# Editing a minibinder against a bacterial iron-molybdenum cofactor biosynthesis protein

The surface this binder covered was an exposed strand edge and a neighbouring helix, mixing hydrophobic and acidic side chains, on a bacterial dinitrogenase iron-molybdenum cofactor biosynthesis domain-containing protein. All structures and binding outcomes here were computed, and none was measured experimentally.

Target sequence: MLIACATDNGTEFCIRHFGDAIYYDIYEIDSNSIVFINRIENTTEEEKKHADPNKAKGILSILKKENINIAITKVFGPNIKRISKKLLPVISENILIEESLNELQKNYDLLLNILSKSNHSYFDLLSNKEVILNE

Starting binder, 69 residues: MTLEERVKAAALRTLEAKLAKRGLDYDSLPSPAGSSVRDDGDAYAVRFLPRSARTGRGPFMIIRVPKNQ

The predicted pose of the binder on its target:
């Protein structure tokens, strides 16, 4: 399963909204591995300013084209409902990417089940629970 | 070879196979580095470190090698 980590530096999640990160670092995770695959740079036309809905929409389209299943960061902002329609948002209170991905890996089988159901939801990494987003 | 060296070699083979499926190799990563081994109970966790010496910044890979193979 392919995971996009919103980040400015590759070690910590971006603390701004999901669409505002400089990079999206792509990892492949299974029950026995966490492997860095690729870095996607945020080159949308409005990248310089504002948590704009168009900015989040642009990067979401790119991630969907790359078959990304999960987006993980600390803060998604108001666009989490739009994002949840395309992929599974994961909220991580821990800003350290490596620690968060190790924790996410522990939930591999649960995450596969969540992804197979295509619910509009997010996953809370602190509680290790799916939260349904109604609407 | 030591246990650590055998575990690292097995992890590297697994990593190379996973990257090859995606048309990548270890040398194509931005920060290839040495490795470290942690005993994780039922497996050894092998972490591949960035080649750069700047405190391990950048991408990482972790391969778990089960103890009962």
């Amino acid at each position: 399963m392919l995971i996009a980590c919103a980040t400015d530096n590759g070690t910590e999640f971006c603390i701004r909204h999901f669409g505002d990160a400089i990079y999206y670092d792509i990892y492949e995770i299974d029950s026995n591995s966490i492997v860095f695959i690729n870095r996607i740079e945020n080159t949308t036309e409005e990248e310089k300013k504002h948590a704009d809905p168009n900015k989040a929409k642009g990067i979401l389209s790119i991630l969907k084209k790359e078959n990304i299943n999960i987006a993980i960061t600390k803060v998604f902002g108001p666009n989490i409902k739009r994002i949840s329609k395309k992929l599974l948002p994961v909220i991580s209170e821990n800003i350290l990417i490596e620690e968060s991905l190790n924790e996410l890996q522990k939930n591999y089988d649960l995450l596969l089940n969540i992804l197979s159901k295509s619910n509009h939801s997010y996953f809370d990494l602190l509680s290790n629970k799916e939260v349904i987003l109604n609407e | 070879m030591t246990l650590e060296e055998r575990v690292k070699a097995a992890a590297l083979r697994t990593l190379e196979a996973k990257l090859a499926k995606r048309g990548l190799d270890y040398d194509s990563l931005p920060s290839p580095a040495g490795s470290s081994v942690r005993d994780d109970g039922d497996a050894y966790a092998v972490r591949f470190l960035p080649r750069s010496a700047r405190t391990g910044r950048g991408p990482f890979m972790i391969i778990r090698v089960p103890k009962n193979q």

The binder's third strand paired with the target's strand around I34 and F36, while its first helix lay over target V35 and I37. Each design was made from the running best, initially the starting binder. Edited residues always belong to the binder.

## Design 1: K18Q+R22Y+I62L

In the first helix, K18 and R22 formed salt bridges with target D30 and E28, respectively. In the third strand, I62 shared a backbone hydrogen bond with target I34. The edited complex was predicted to be about as tight as the starting one, which remained the running best.

Q18 hydrogen-bonded to target D30, Y22 packed against target L2, E28 and I37, and L62 added packing on target I34. Binder K21 took over the salt bridge to target E28, so substitute contacts may have covered the losses.

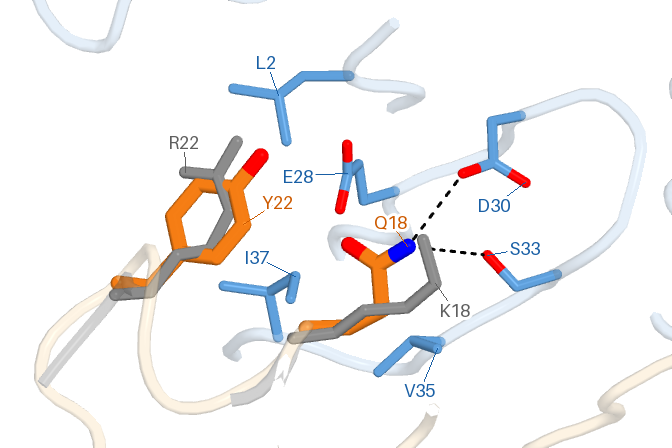
K18Q and R22Y near target E28, D30 and I37, with old side chains gray, new ones orange and target residues blue. Only one of the repeated predictions is pictured each time, with dashes for its possible hydrogen bonds; only those that persist from model to model count as bonds in the text.

## Design 2: P30W+G58N+F60W

All three sat in loops. P30 had no lasting contact, G58 grazed target G10 and T11, and F60 nestled among target Y27, I34, E98 and L101. Predicted affinity declined sharply.

W30 stayed unengaged and N58 met target T11. W60 kept its neighbours and hydrogen-bonded to target Y27, but lost the backbone bond to target F36. The larger ring may have disturbed the strand pairing.

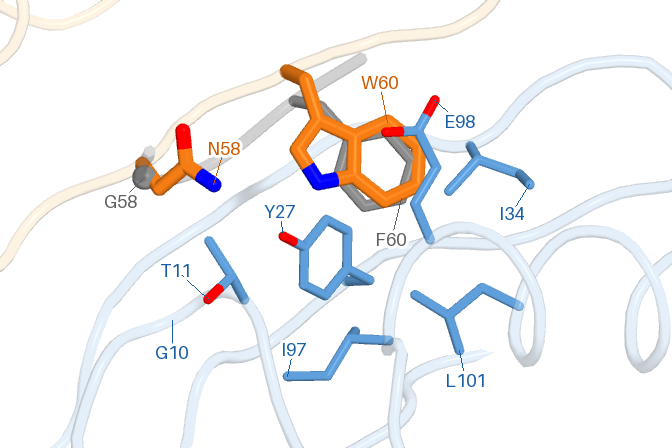
F60W and G58N beside target T11, Y27, I34 and L101.

## Design 3: R47Q+G56S+I62V

R47, in the second strand, formed a salt bridge with target E98. Loop residue G56 was unengaged, and I62 paired with target I34. These edits weakened predicted binding.

Q47 only brushed target E98, while S56 and V62 behaved like their predecessors. Losing the charge pair was the likeliest cost.

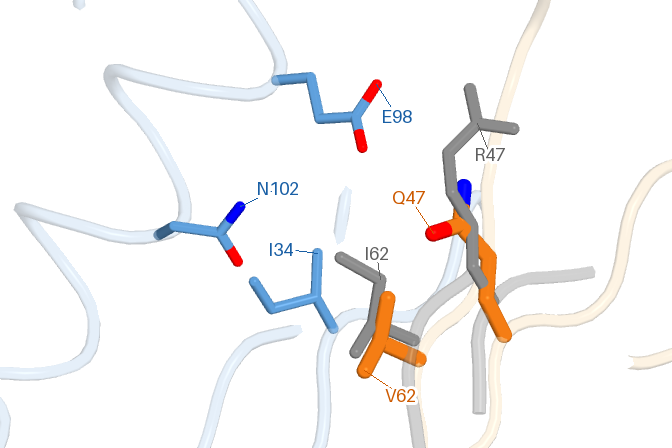
I62V and R47Q near target I34 and E98.

## Design 4: S28V+P30G+G34R

None of these loop residues had a steady hold on the target. This variant was predicted to bind better, and it became the running best.

The new residues made no steady contact either, but binder Y26 now packed on target F36 and hydrogen-bonded to the backbone of target I37. The edits probably reshaped the loop, though their individual roles could not be separated.

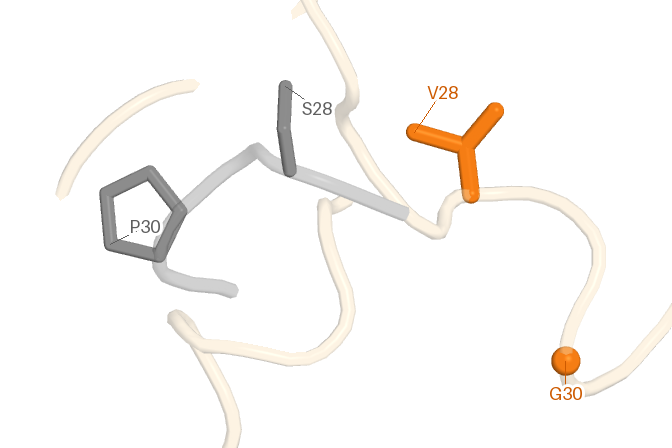
P30G and S28V, with the old binder laid onto the new pose and no target residue close enough to draw.

## Design 5: L19E+R22E+F60Y

In the helix, L19 grazed target V35 and R22 paired with target E28. F60 occupied the pocket around target I34. The resulting complex was predicted to be far looser than the running best.

E22 put a negative charge beside target E28, making repulsion a likely cause. E19 lost contact, and binder L15 left target V35. Y60 kept its packing and added a hydrogen bond to the backbone of target E98.

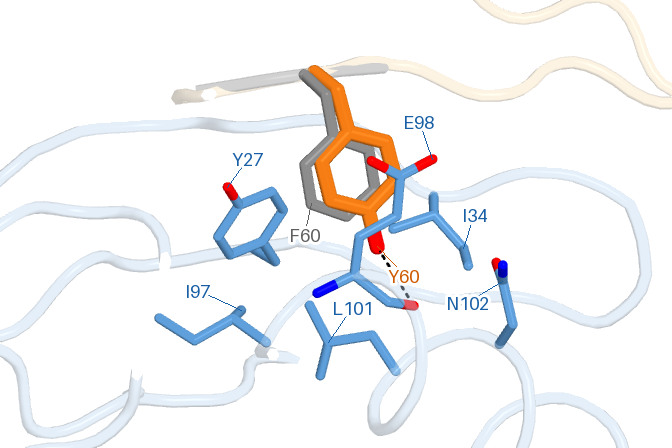
F60Y among target Y27, I34, E98 and L101.

## Design 6: L19F+P59H+I62V

L19 lay at the fringe of target V35, loop residue P59 rested on target F36, and I62 now touched target E98 as well as pairing with I34. Modelled affinity fell below the running best.

F19 packed on target V35 and H59 hydrogen-bonded to target D25 and R39, while V62 lost target E98. The contacts did not clearly explain the decline, though removing proline may have loosened the loop.

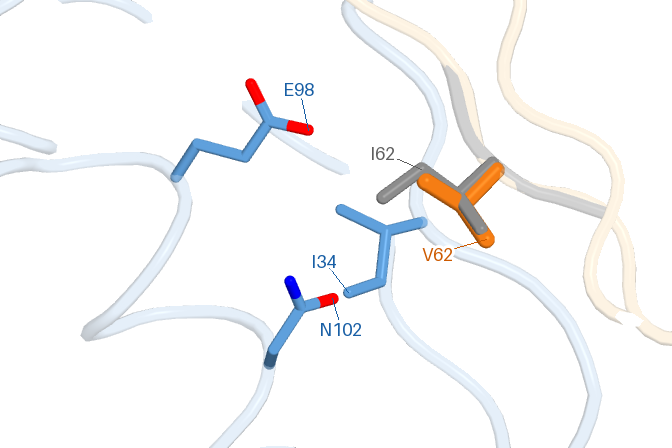
I62V near target I34, E98 and N102.

## Design 7: K18S+P59D+I62M

K18 held target D30 and S33, P59 lay on target F36, and I62 contacted target I34 and E98. The edits greatly weakened computed binding.

S18 lost both lysine partners, while D59 kept target F36 and M62 packed on target I34. Binder Y26 and F60 each lost a hydrogen bond to the target backbone. Serine was probably too short to anchor the helix.

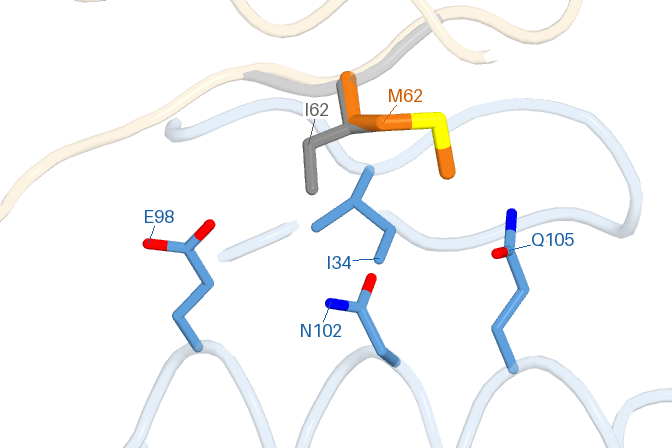
I62M near target I34, E98 and Q105.

## Design 8: R22G+Y26Q+R64A

R22 engaged target E28 and I37, Y26 covered target F36 and I37, and R64, in the third strand, paired with target N32. This variant was expected to bind far worse.

G22 and Q26 both lost hold of the target, although A64 kept the contacts with target N32. Uncovering the hydrophobic patch was a plausible cause, and glycine may also have destabilized the helix.

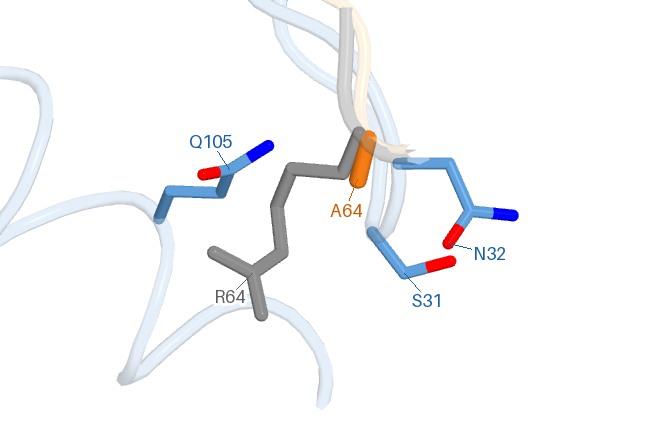
R64A beside target S31, N32 and Q105.

## Design 9: L15V+L24F+Y26K

Helix residue L15 packed on target V35, loop residue L24 on target I37, and Y26 on target F36 and I37. The complex was predicted to be looser than the running best.

F24 kept target I37 and reached N38, but V15 and K26 made no steady contact. The shorter valine and the charged lysine probably left the strand's hydrophobic face less well covered.

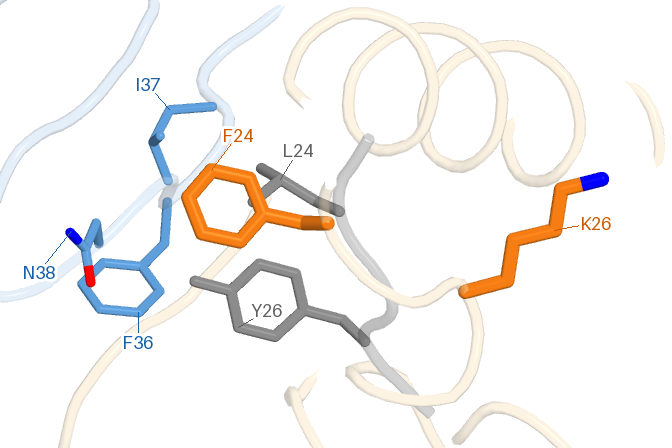
L24F and Y26K beside target F36, I37 and N38.

## Design 10: K18L+G58I+R64A

K18 bonded to target D30 and S33, G58 skimmed target G10, T11 and Y27, and R64 paired with target N32. Predicted affinity dropped steeply.

L18 could form neither polar bond, I58 lost contact, and A64 kept target N32. Binder Y26 released target F36 and I37, and binder F60 lost its backbone bond, suggesting that the disturbance spread along the interface.

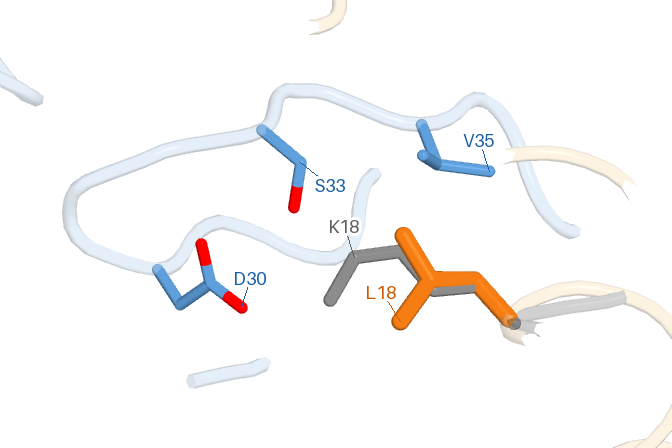
K18L near target D30, S33 and V35.

## Design 11: L24A+I63N+R64M

L24 packed on target I37, while the strand neighbours I63 and R64 met target S33 and N32. These edits weakened modelled binding severely.

A24 lost its contact and N63 only grazed the target, whereas M64 kept target N32. Giving up hydrophobic packing at both ends of the target strand probably contributed.

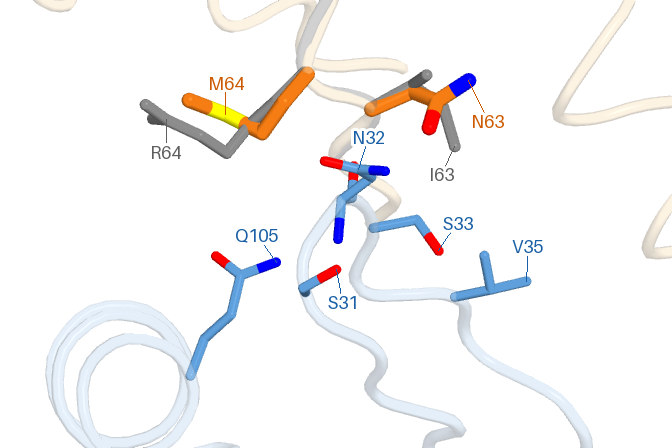
R64M and I63N near target N32, S33 and V35.

## Design 12: L24F+R47Q+R64H

L24 covered target I37, R47 formed the salt bridge to target E98, and R64 lay against target N32. The variant was predicted to bind much worse.

F24 held its contact and H64 added a hydrogen bond to target Q105, but binder I63 left target S33. Q47 hydrogen-bonded to target E98, probably a poor substitute for a charge pair. Removing two arginines may also have reduced attraction to this acidic surface.

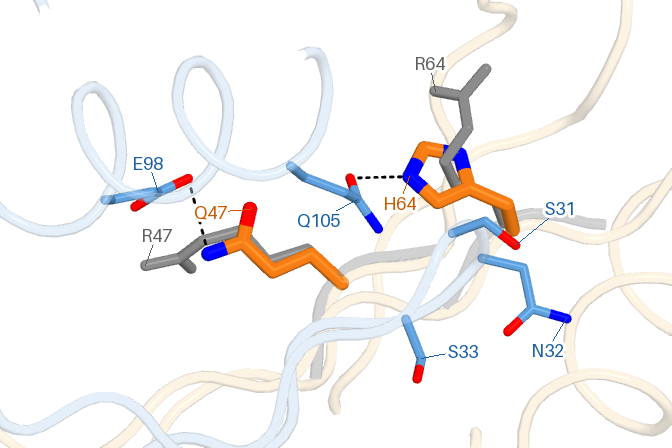
R64H and R47Q near target N32, E98 and Q105.

## Design 13: L15I+I62T+I63L

L15 touched target V35, I62 target I34 and E98, and I63 target S33. The modelled complex was looser than the running best.

L63 kept its packing and T62 only its backbone bond. I15 lost target V35, as valine had, although binder L19 moved in. Binder K18 and F60 each lost a hydrogen bond. Branching close to the backbone may suit helix position 15 poorly.

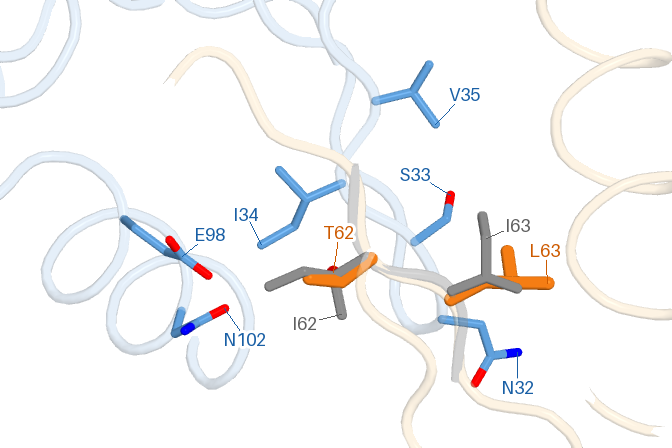
I62T and I63L near target S33, I34 and E98.

## Design 14: L19Y+P59R+F60Y

L19 skimmed target V35, P59 rested on target F36, and F60 filled the pocket by target L101. Computed affinity declined.

Y19 packed on target V35, and Y60 traded target L101 for a hydrogen bond to target N102. R59 brought a positive charge near target R39, and binder Y26 left target F36. Repulsion and lost packing may have outweighed the new polar contacts.

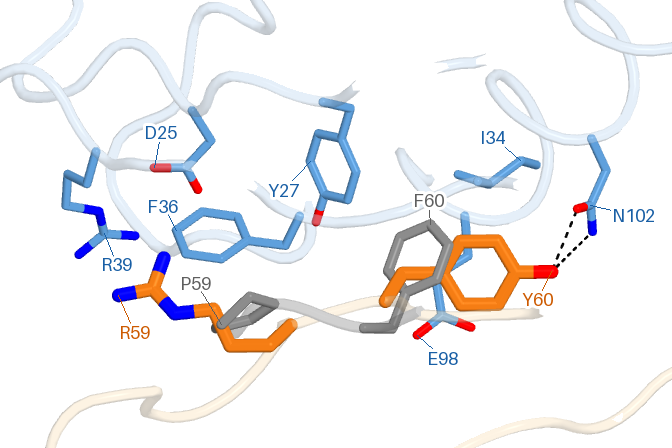
F60Y and P59R near target Y27, F36, R39 and N102.

## Design 15: L29D+A33S+I62V

Binder loop residues L29 and A33 had no steady contact in the running best, while I62 met target I34 and E98. These edits strengthened predicted binding and were carried forward in the new running best.

Binder D29 and S33 stayed off the target, V62 kept only its backbone bond, and binder F60 lost its backbone bond to target F36. The contacts did not explain the gain. I62V had also appeared in two poorer designs, so the more polar loop may have mattered.

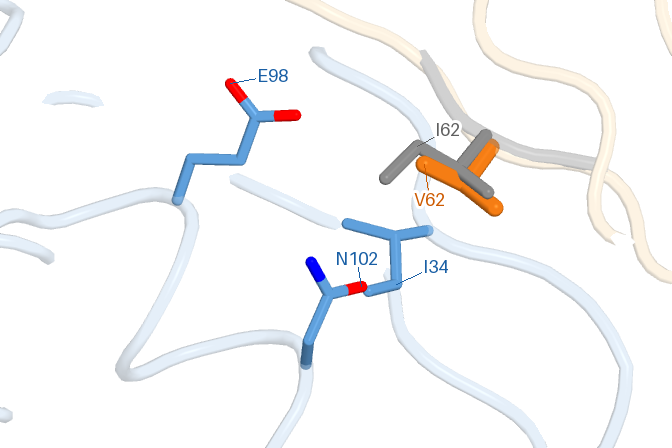
I62V beside target I34, E98 and N102.

## Design 16: Y26I+P59A+V62A

Y26 covered target F36 and I37, P59 touched target F36, and V62 paired with target I34. This variant was expected to bind about the same, and the running best stood.

I26 lost target I37, but both it and A59 packed on target F36. A62 kept its backbone bond, and binder R57 and F60 gained hydrogen bonds. Nonpolar cover on target F36 may have sufficed.

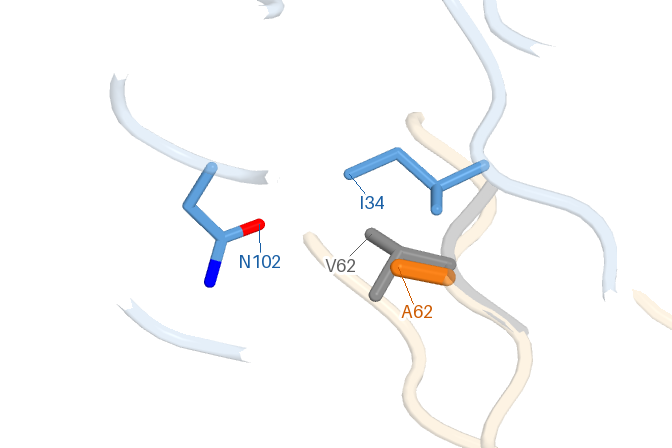
V62A near target I34 and N102.

## Design 17: K18R+R57K+F60Y

K18 engaged target D30 and S33, loop residue R57 sat near the like charge of target R39, and F60 filled its pocket. The complex was predicted to be much looser.

R18 kept both polar bonds but not the packing on target S33, and K57 grazed the target loop around T11. Y60 lost target L101 and hydrogen-bonded to the backbone of target E98. Its hydroxyl may have fitted poorly, though these modest shifts hardly explained so large a drop.

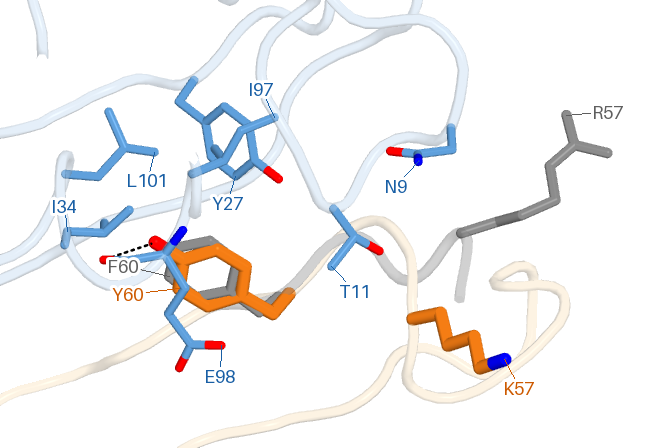
F60Y and R57K near target T11, Y27, E98 and L101.

## Design 18: K18T+G56L+F60L

K18 held target D30 and S33, G56 brushed target N9 and T11, and F60 packed on target Y27, I34, E98 and L101. Predicted affinity fell far below the running best.

T18 touched only target V35, and L56 made no steady contact. L60 regained the backbone bond to target F36 but packed only on target Y27. An underfilled pocket and the missing lysine bonds probably both hurt.

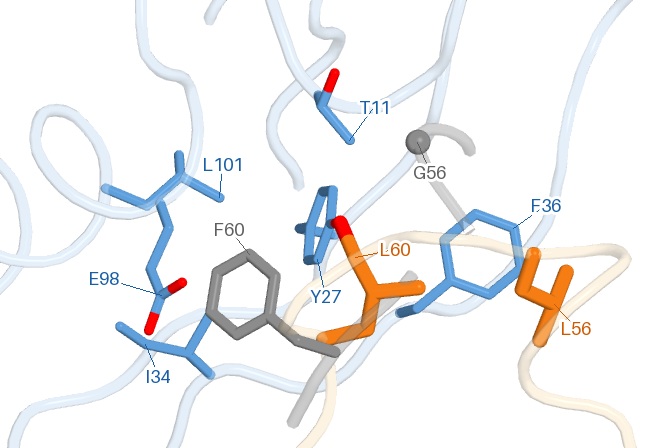
F60L and G56L near target T11, Y27, I34 and F36.

## Design 19: R22H+V37I+G58P

R22 engaged target E28 and I37, binder V37 in the first strand was unengaged, and G58 skimmed target G10, T11 and Y27. The edits weakened modelled binding.

H22 kept packing but swapped the salt bridge for a hydrogen bond, while binder I37 and P58 made no steady contact. Since tyrosine had been tolerated at position 22, proline's constraint on the loop may share the blame.

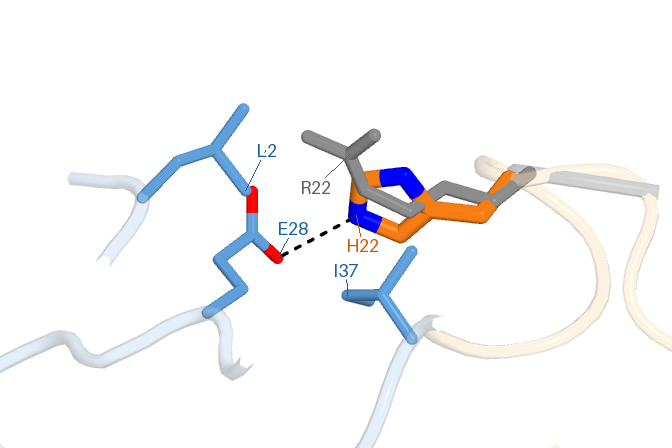
R22H beside target L2, E28 and I37.

## The overall best

Design 15 was the overall best, predicted to bind far better than the start. It carried S28V+L29D+P30G+A33S+G34R+I62V, and only the last of these residues steadily touched the target.

Final sequence: MTLEERVKAAALRTLEAKLAKRGLDYDVDGSPSRSSVRDDGDAYAVRFLPRSARTGRGPFMVIRVPKNQ

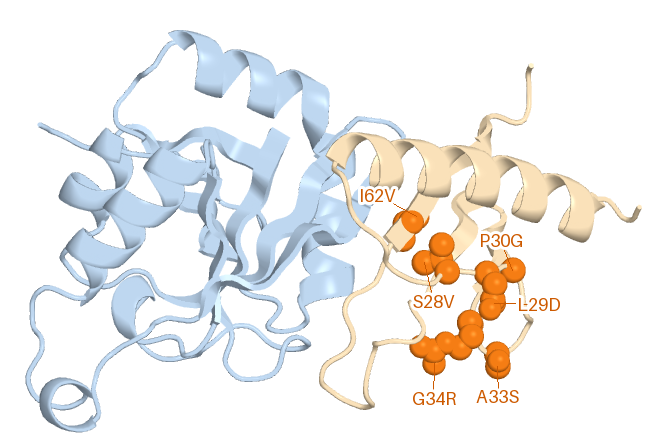
The final complex, with the target pale blue, the binder pale orange and side chains differing from the start as orange spheres.

## What this target wants

No edit was tested alone, so these preferences are inferences. The predictions favored a binder strand paired with target N32 and I34, preceded by phenylalanine at position 60 against target Y27, I34 and L101. Every design with tryptophan, tyrosine or leucine there fared worse. Binder position 62 tolerated valine, leucine or alanine, consistent with a mainly backbone role.

They also favored hydrophobic cover for target V35, F36 and I37, supplied by binder L15, L24, Y26, P59 and M61, with positive charges around it: binder K18 for target D30, R22 for target E28, and R47 for target E98. Glutamine at 18 with tyrosine at 22 was a workable alternative. Binder R64 appeared worth keeping, although its replacements preserved its contacts.

The predictions argued against like charges facing target E28 or R39, short side chains at binder position 18, and replacing binder G58. Extra hydrogen bonds were no guarantee of progress, and both predicted gains came with edits to the binder loop spanning positions 28 to 34, just outside the interface.